# Shaping a nanobody against a DUF1828 domain

A tyrosine sits among isoleucines on a strand of our target, offering a large ring with a polar tip. Around it lie a neighboring strand, helices and loops. The protein is a DUF1828 domain-containing protein from the Bacteroidota/Chlorobiota group, and our sequence may cover just one domain of it.

Here is the target: MKSKASWVELYRNKKGVIYQCENTHKFIVEFGGTTTFFTFQQFKDFGRVIAQINLNVMLERIERAFDVEIIYLPQNDQIYQLEVCEVYYLKDLLAGAKAFLELNSLLHELAISAFETENCSIA

And here is the starting nanobody: QVQLQESGGGLVQAGGSLRLSCAASGSFLIRLNSGWYRQAPGKEREQVAGILSNGRTYYADSVKGRFTISRDNDTVYLQMNSLKPEDTAVYYCAAYFYDVSRGGEKSDYWGQGTQVTVSS

Predicted complex (target, then binder):
């Protein structure tokens, strides 16, 4: 609840921030005044759904006055009501967090490979 | 599961009024993003009116000023005034949202439809 000291920031933008808790490994998404806690699988599923929202379709619906998407997260007891701008920033937020995790994994692999290369046996 | 039930359709003379109701069984989700659609014979289904969770409404140009969408906690209404023969159609209530737990595709929930017939 007040354990932000154990939360590692993965990515931040104008509308929100994503952390991962060091102790529980859960992901924390703070966006638009809402905070949602995700397991790794729930975070992946959430990211997939947000990535699939077609912004061009939303923009084309402006003439029909439907400019929000409703995202229902029953396992997290959460509902997001997202305008086009919010969808844009949430896509960016989730993509940035994913890129951060992937970069850290790649740097770990490179550091291990560099160590192995530098320690090649000297015959 | 969300199940939608329309009521209030029927036969009415031109210039008359009808009030359609849409009740959802077992779900608060109808209040989040819902609307009324209609389909006349030989035509594509069209959105007539919509109401969002924040209360914002939409109306098709052909019904502006004559139709009013509203809701309470568990029912969405369409008040149809000054009805014209061209309003004759099957009217459907719909609610739609993305459900992350069900694979993440946008889910559309539809009622069975209620016939509105406007005689000249």
């Amino acid at each position: 609840m007040k354990s932000k000291a154990s939360w590692v920031e993965l990515y931040r933008n104008k509308k929100g921030v994503i952390y991962q808790c060091e102790n529980t490994h859960k992901f924390i998404v703070e966006f638009g005044g809402t905070t949602t806690f995700f397991t790794f699988q729930q975070f992946k599923d959430f990211g997939r759904v947000i990535a699939q929202i077609n912004l061009n379709v939303m923009l084309e619906r402006i003439e029909r006055a439907f400019d929000v998407e409703i995202i229902y997260l029953p396992q997290n007891d959460q509902i997001y009501q997202l305008e086009v701008c919010e969808v844009y920033y949430l896509k960016d937020l989730l993509a940035g967090a994913k890129a951060f995790l992937e970069l850290n994994s790649l740097l770990h692999e490179l550091a291990i490979s560099a160590f192995e290369t530098e320690n090649c046996s000297i015959a | 599961q969300v199940q939608l039930q329309e009521s209030g359709g029927g036969l009415v003379q031109a210039g008359g009024s009808l009030r359609l109701s849409c009740a959802a069984s077992g779900s608060f989700l109808i209040r989040l993003n819902s609307g009324w659609y209609r389909q006349a014979p030989g035509k594509e289904r069209e959105q007539v009116a919509g109401i969002l969770s924040n209360g914002r409404t939409y109306y098709a140009d052909s019904v502006k000023g004559r139709f009013t969408i509203s809701r309470d906690n568990d029912t969405v209404y369409l008040q149809m005034n000054s009805l014209k023969p061209e309003d004759t159609a099957v009217y459907y209530c719909a609610a739609y949202f993305y459900d992350v737990s069900r694979g993440g595709e946008k889910s559309d929930y539809w009622g069975q439809g209620t016939q509105v017939t406007v005689s000249s």

Every structure here is computed, and each mutation's effect is judged from how a model rates the predicted interface, with nothing measured. Residues are numbered sequentially along each chain, without an antibody scheme. Mutations are always in the binder, and each round is compared with the current lead, initially the starting nanobody.

## 1. Asn33Thr and Tyr96Lys

We begin with Asn33Thr in CDR1 and Tyr96Lys in CDR3, and the design ranks far higher. The model cannot place the starting nanobody reliably, but now it settles on a pose. Both new residues only graze the target's Ile70, too little to explain the gain. Perhaps they help shape the loops. We cannot divide the credit, and both go into the current lead.

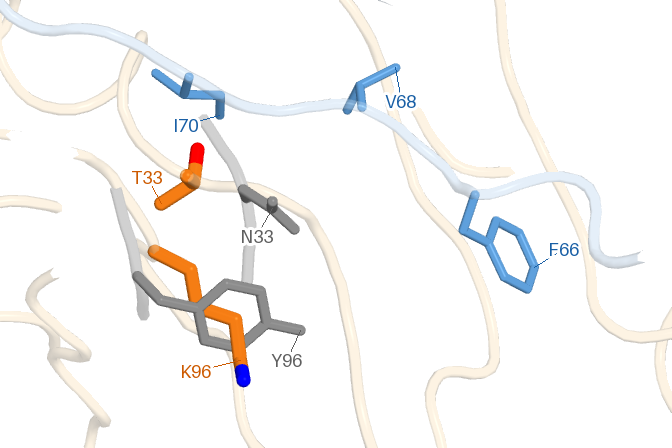
Asn33Thr and Tyr96Lys with the target's Phe66, Val68 and Ile70, showing old side chains in gray, new ones in orange and target residues in blue. Throughout, dashed lines are the polar contacts of just the one model drawn; the discussion ignores those that don't recur across predictions.

## 2. Ser34Met

Ser34Met, in CDR1, is predicted to destabilize the complex. Neither side chain keeps a hold on the target, yet contacts vanish elsewhere: the binder's Leu32 leaves the target's Ile79, its Ser53 loses a backbone hydrogen bond to Gln81, and its Tyr58 leaves Ala65. The longer methionine may disturb the loops from behind. We keep serine.

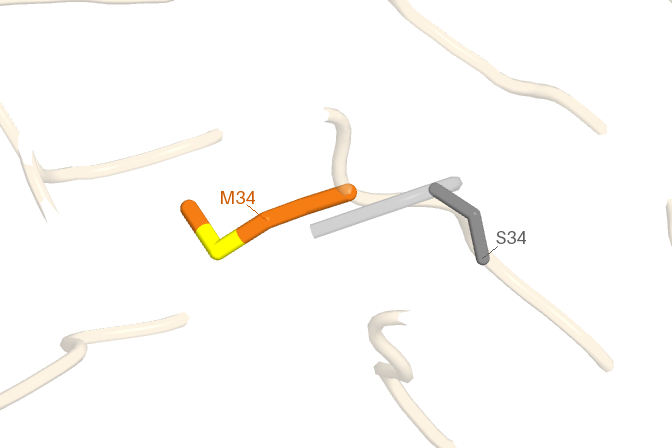
Ser34Met, with the old binder overlaid on the new pose and no target residue near enough to draw.

## 3. Gly50Asp and Gly103Asn

With Gly50Asp in CDR2 and Gly103Asn in CDR3, the predicted effect is negative. Position 50 gives up its light touch on the target's Phe66, while the new asparagine merely brushes the target's Arg48. These small changes explain little, and either glycine could matter for loop shape. Both glycines stay.

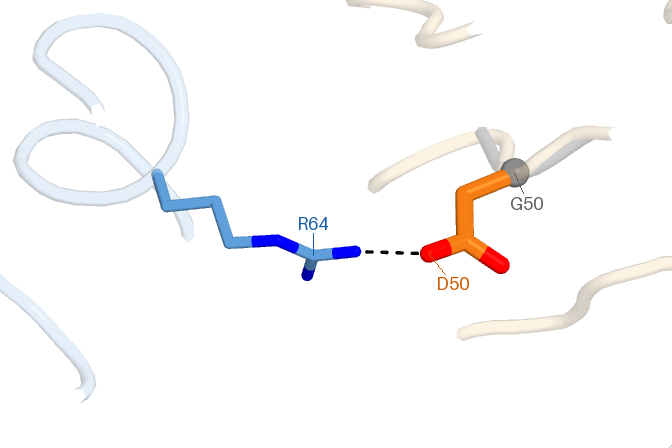
Gly50Asp with the target's Arg64, the old binder overlaid on the new pose.

## 4. Ser107Tyr

Ser107Tyr, in CDR3, is predicted to bind more tightly. Neither serine nor tyrosine makes a lasting target contact, so the benefit is presumably indirect. The binder's framework Gln47 gains a hydrogen bond to the backbone of the target's Phe66, and the binder's Leu52 now rests against the target's Glu83. Tyr107 joins the current lead.

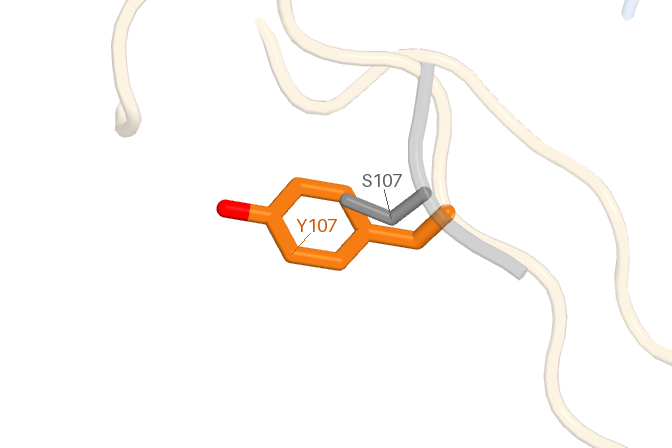
Ser107Tyr, with no target residue near enough to draw.

## 5. Thr33Ser and Phe97Tyr

Pair Thr33Ser in CDR1 with Phe97Tyr in CDR3, and the design ranks far lower. Either ring at 97 lies against the target's Ile70 and Tyr72. Serine, a methyl group short of threonine, loses faint contacts with the target's Ile70 and Gln81, and the binder's Gln47 loses its hydrogen bond. That casts suspicion on position 33 without settling the matter. We carry neither forward.

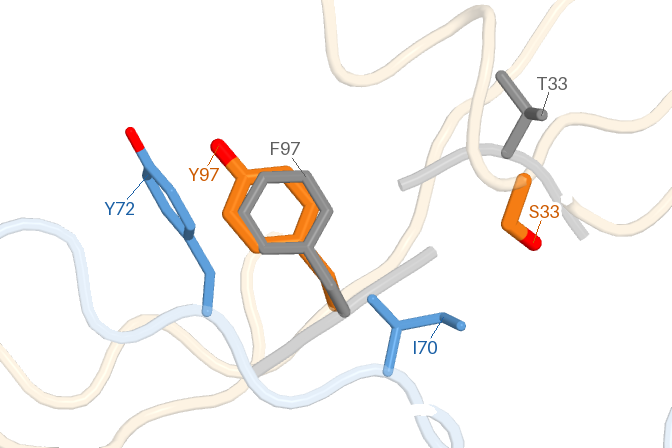
Thr33Ser and Phe97Tyr with the target's Ile70 and Tyr72.

## 6. Phe97Tyr and Val100Ala

Phe97Tyr returns with Val100Ala, also in CDR3, and the pair is predicted to stabilize the complex. The ring at 97 keeps its partners. Alanine gives up valine's contacts with the target's Asp45, Phe46 and Val49, but retains Leu73 and the backbone-to-backbone hydrogen bond with Tyr72. Meanwhile, the binder's Arg56 gains contact with the target's Phe66.

A smaller side chain may let the backbone settle against the strand, though neither mutation is tested alone. Tyr97 is evidently acceptable here, which points further toward Ser33 in the previous round. Both mutations enter the current lead.

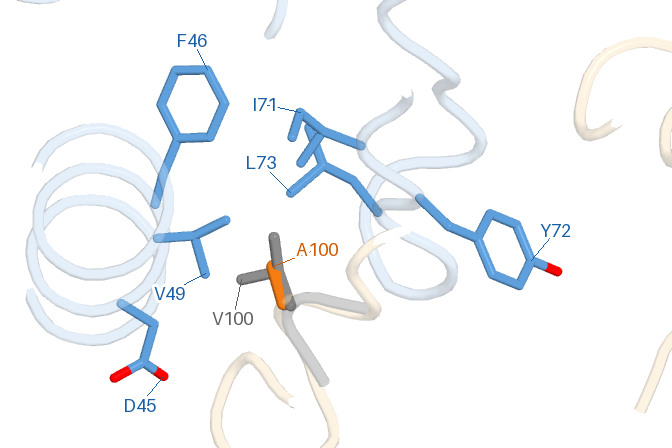
Val100Ala with the target's Asp45, Phe46, Val49, Ile71, Tyr72 and Leu73.

## 7. Arg31Thr and Ala100Phe

Combining Arg31Thr in CDR1 with Ala100Phe in CDR3 gives a design predicted to bind more weakly. Phenylalanine keeps alanine's contacts and reaches the target's Asp45, Phe46, Val49 and Ile71. But where arginine lay along the target's Ile79 and hydrogen-bonded to its backbone and to Gln81, threonine only skims both residues. The binder's Phe28 also leaves the target's Asp77, Gln78 and Ile79. Losses around CDR1 may outweigh the added contacts, or the ring itself may shift the pose. We drop both.

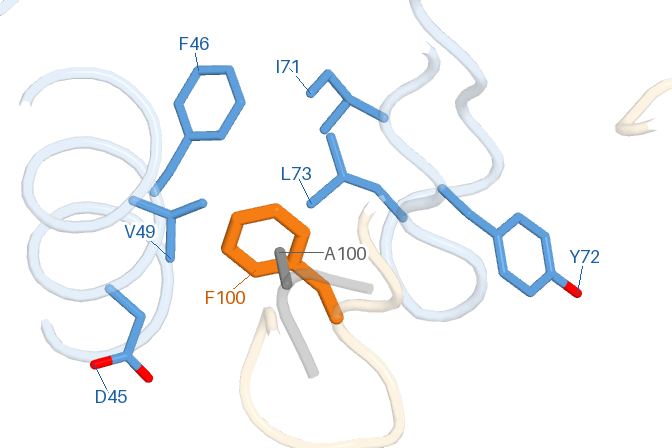
Ala100Phe with the target's Asp45, Phe46, Val49, Ile71, Tyr72 and Leu73.

## 8. Gly50Leu

For Gly50Leu, in CDR2, the predicted effect is strongly negative. Locally it looks attractive: leucine meets the target's hydrophobic Phe66 and Val68, and the binder's Tyr58 gains a hydrogen bond to the target's Glu83. Yet the binder's Phe28 again loses its hold on the target's Asp77 through Ile79. The added bulk may tilt the nanobody, so glycine remains.

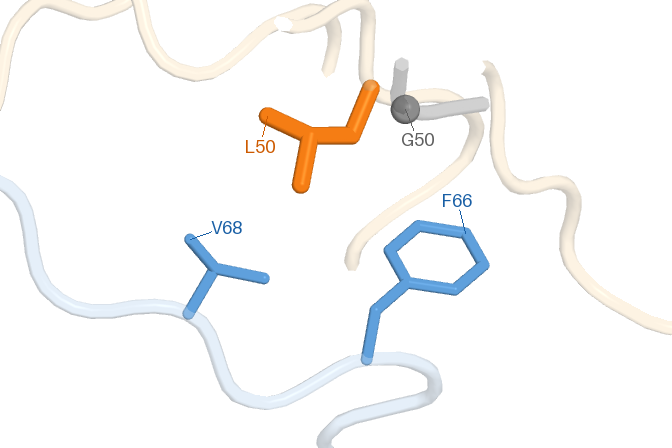
Gly50Leu with the target's Phe66 and Val68.

## 9. Gly50Val

Gly50Val ranks lower than the current lead. Valine presses against the target's Phe66 more than glycine does, but the binder's Arg56 loses close contact with Phe66 and Glu83, and its Leu52 slips off the target's Gln81. Two single mutations now suggest that this position has little room to spare. We keep glycine.

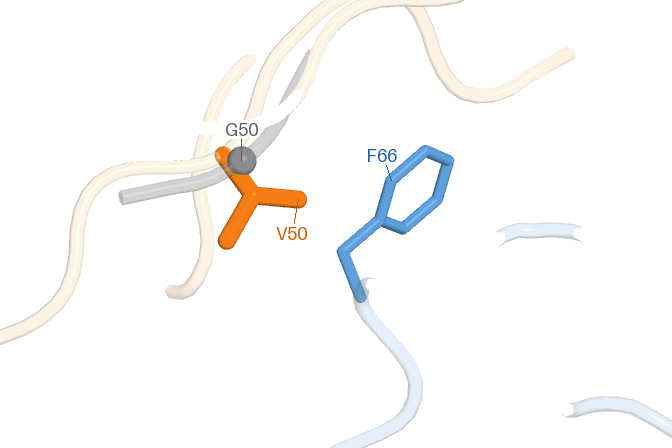
Gly50Val with the target's Phe66.

## 10. Arg56Tyr

Arg56Tyr, in CDR2, is predicted to destabilize the complex. Arginine lies against the target's Phe66 and Glu83 and forms a salt bridge with the latter, while tyrosine holds neither. The binder's Gln47 hydrogen bond and the contact between its Leu52 and Glu83 also go. A long, positive side chain seems suited to this aromatic and acidic patch, and Arg56 stays.

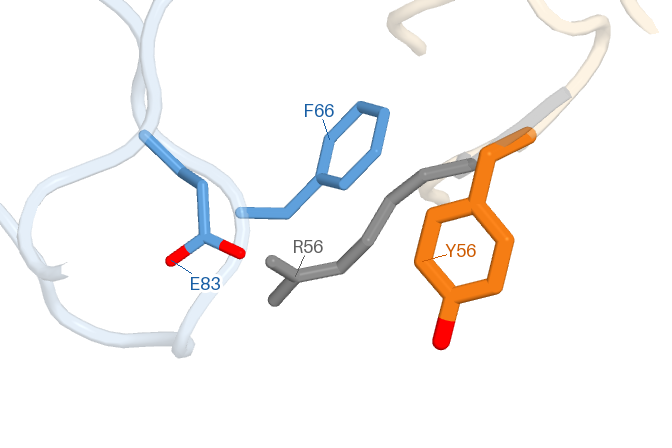
Arg56Tyr with the target's Phe66 and Glu83.

## 11. Gly50Ser and Ser53Leu

Together, Gly50Ser and Ser53Leu in CDR2 have a negative predicted effect. Serine at 50 grazes the target's Phe66 just as glycine does. Leucine at 53 keeps the backbone hydrogen bond to the target's Gln81 and leans on that residue, but lacks the hydroxyl for a second bond. The binder's Arg31 loses its bond to Gln81, and its Gln47 and Leu52 lose interactions with Phe66. Either mutation could be responsible, and neither is kept.

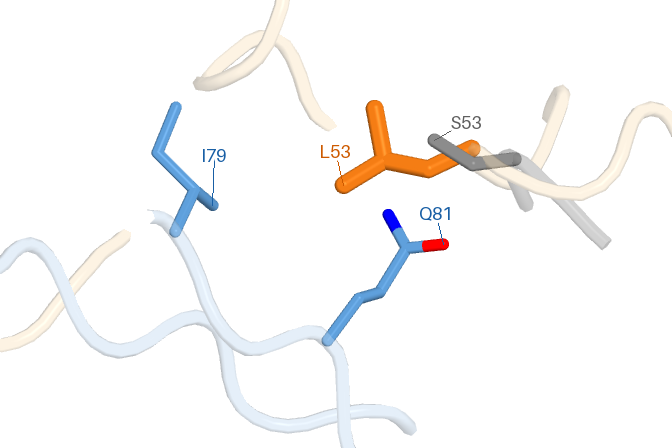
Ser53Leu with the target's Ile79 and Gln81.

## 12. Leu52His and Tyr58Arg

Leu52His and Tyr58Arg, both in CDR2, are predicted to bind much more weakly. Histidine adds hydrogen bonds to the target's Gln81 backbone and Glu86, but abandons leucine's contacts with Phe66 and Val68. Arginine gains a salt bridge to the target's Glu83 but loses tyrosine's contact with Ala65. The binder's Gln47, Ser53 and Arg56 each lose an interaction too. New polar bonds apparently cannot replace the hydrophobic fit, and the current lead stands.

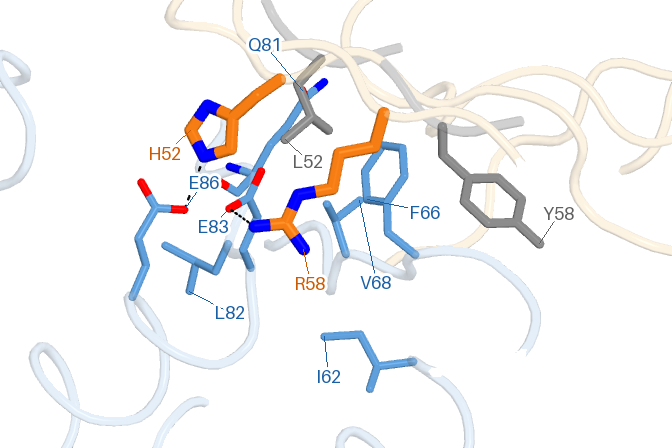
Leu52His and Tyr58Arg with target residues including Phe66, Val68, Gln81, Glu83 and Glu86.

## 13. Tyr97Glu

With Tyr97Glu in CDR3, the design ranks far lower. Tyrosine covers the target's Ile70 and Tyr72, whereas with glutamate the model finds no dependable placement for the binder. Swapping a ring for a charge probably suits this largely nonpolar surface poorly. We retain tyrosine.

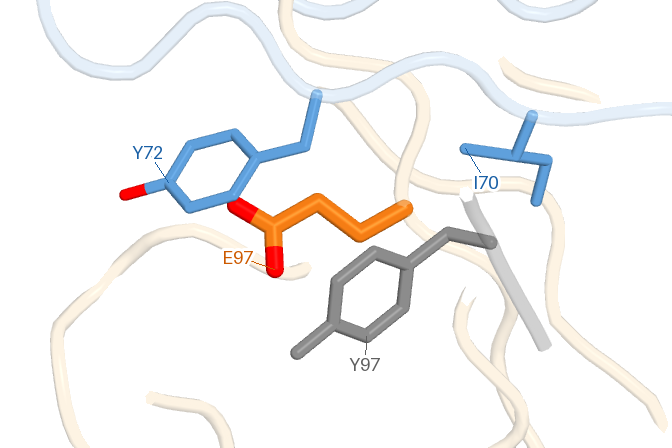
Tyr97Glu with the target's Ile70 and Tyr72, the variant overlaid on the earlier pose.

## 14. Leu32Arg and Arg56Asn

Leu32Arg in CDR1 and Arg56Asn in CDR2 are predicted to destabilize the complex severely. Leucine had nestled against the target's Tyr72 and Ile79, and Arg56 had supplied the salt bridge to Glu83. The new pose is too uncertain to read, so we cannot say which loss matters more. Both mutations are set aside.

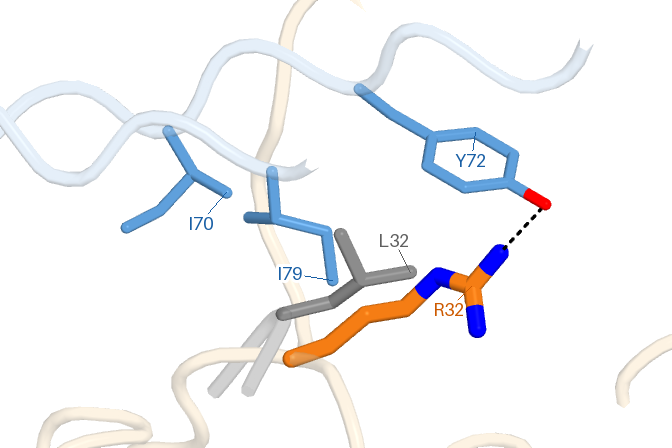
Leu32Arg with the target's Ile70, Tyr72 and Ile79.

## 15. Tyr97Gln and Tyr98Lys

The predicted effect of Tyr97Gln with Tyr98Lys, in CDR3, is strongly negative. In the current lead, Tyr97 covers the target's Ile70 and Tyr72, while Tyr98 contacts Val49, Gln52, Ile53, Glu69 and Ile71 and pairs its backbone with Ile70 and Tyr72. Without the two rings, no reliable pose emerges. They plausibly seat CDR3 along the strand, although Tyr98 is never changed alone. Both tyrosines stay.

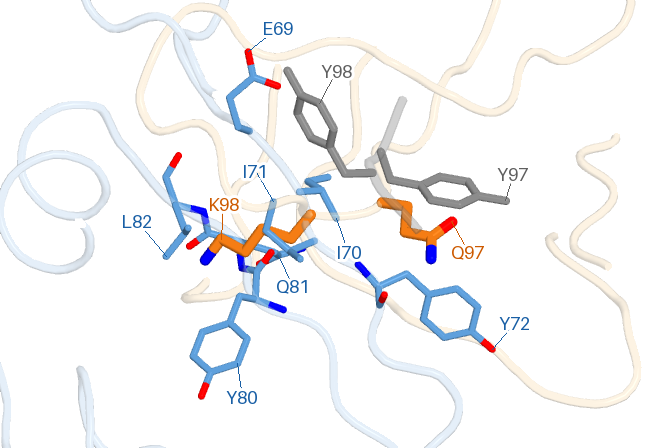
Tyr97Gln and Tyr98Lys with target residues including Glu69, Ile70, Ile71 and Tyr72, the variant overlaid on the earlier pose.

## What the predictions favor

The best design comes from round 6, carrying Asn33Thr, Tyr96Lys, Phe97Tyr, Val100Ala and Ser107Tyr. It ranks far higher than the start, and its interface is predicted with confidence.

Its sequence is: QVQLQESGGGLVQAGGSLRLSCAASGSFLIRLTSGWYRQAPGKEREQVAGILSNGRTYYADSVKGRFTISRDNDTVYLQMNSLKPEDTAVYYCAAKYYDASRGGEKYDYWGQGTQVTVSS

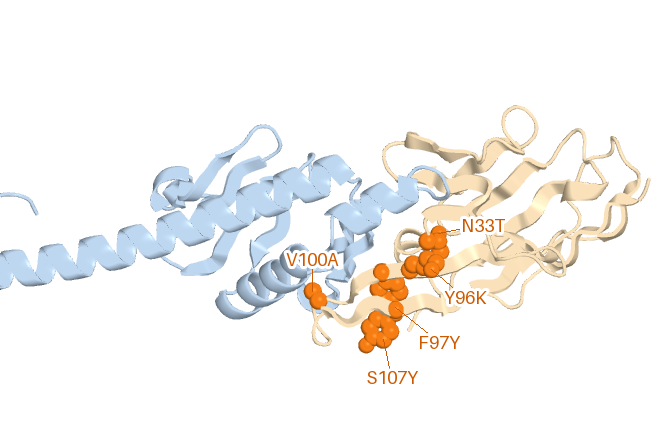
The final complex, with the target in pale blue, the binder in pale orange and side chains that differ from the start as orange spheres.

Along the target's Ile70 to Tyr72 strand, the predictions favor aromatic rings at binder positions 97 and 98, with backbone hydrogen bonds from 98 and 100. Alanine suffices at 100, and the binder's Lys106 adds a salt bridge to the target's Glu69. In CDR1, hydrophobic Phe28 and Leu32 cover the target's Ile79, while Arg31 bonds to its backbone.

Around the target's Phe66, the favored binder has glycine at 50, hydrophobic Leu52 and Tyr58, and a positive Arg56 facing Glu83. Its small, polar Ser53 bonds to the target's Gln81. Thr33, Lys96 and Tyr107 belong to the preferred design despite little or no direct contact.

The predictions argue against bulk at 34 or 50, removing the charge at 56, and trading the hydrophobic contacts for polar or charged groups. They also warn against judging a mutation by its own new contacts, since those can come at the expense of contacts elsewhere in the interface.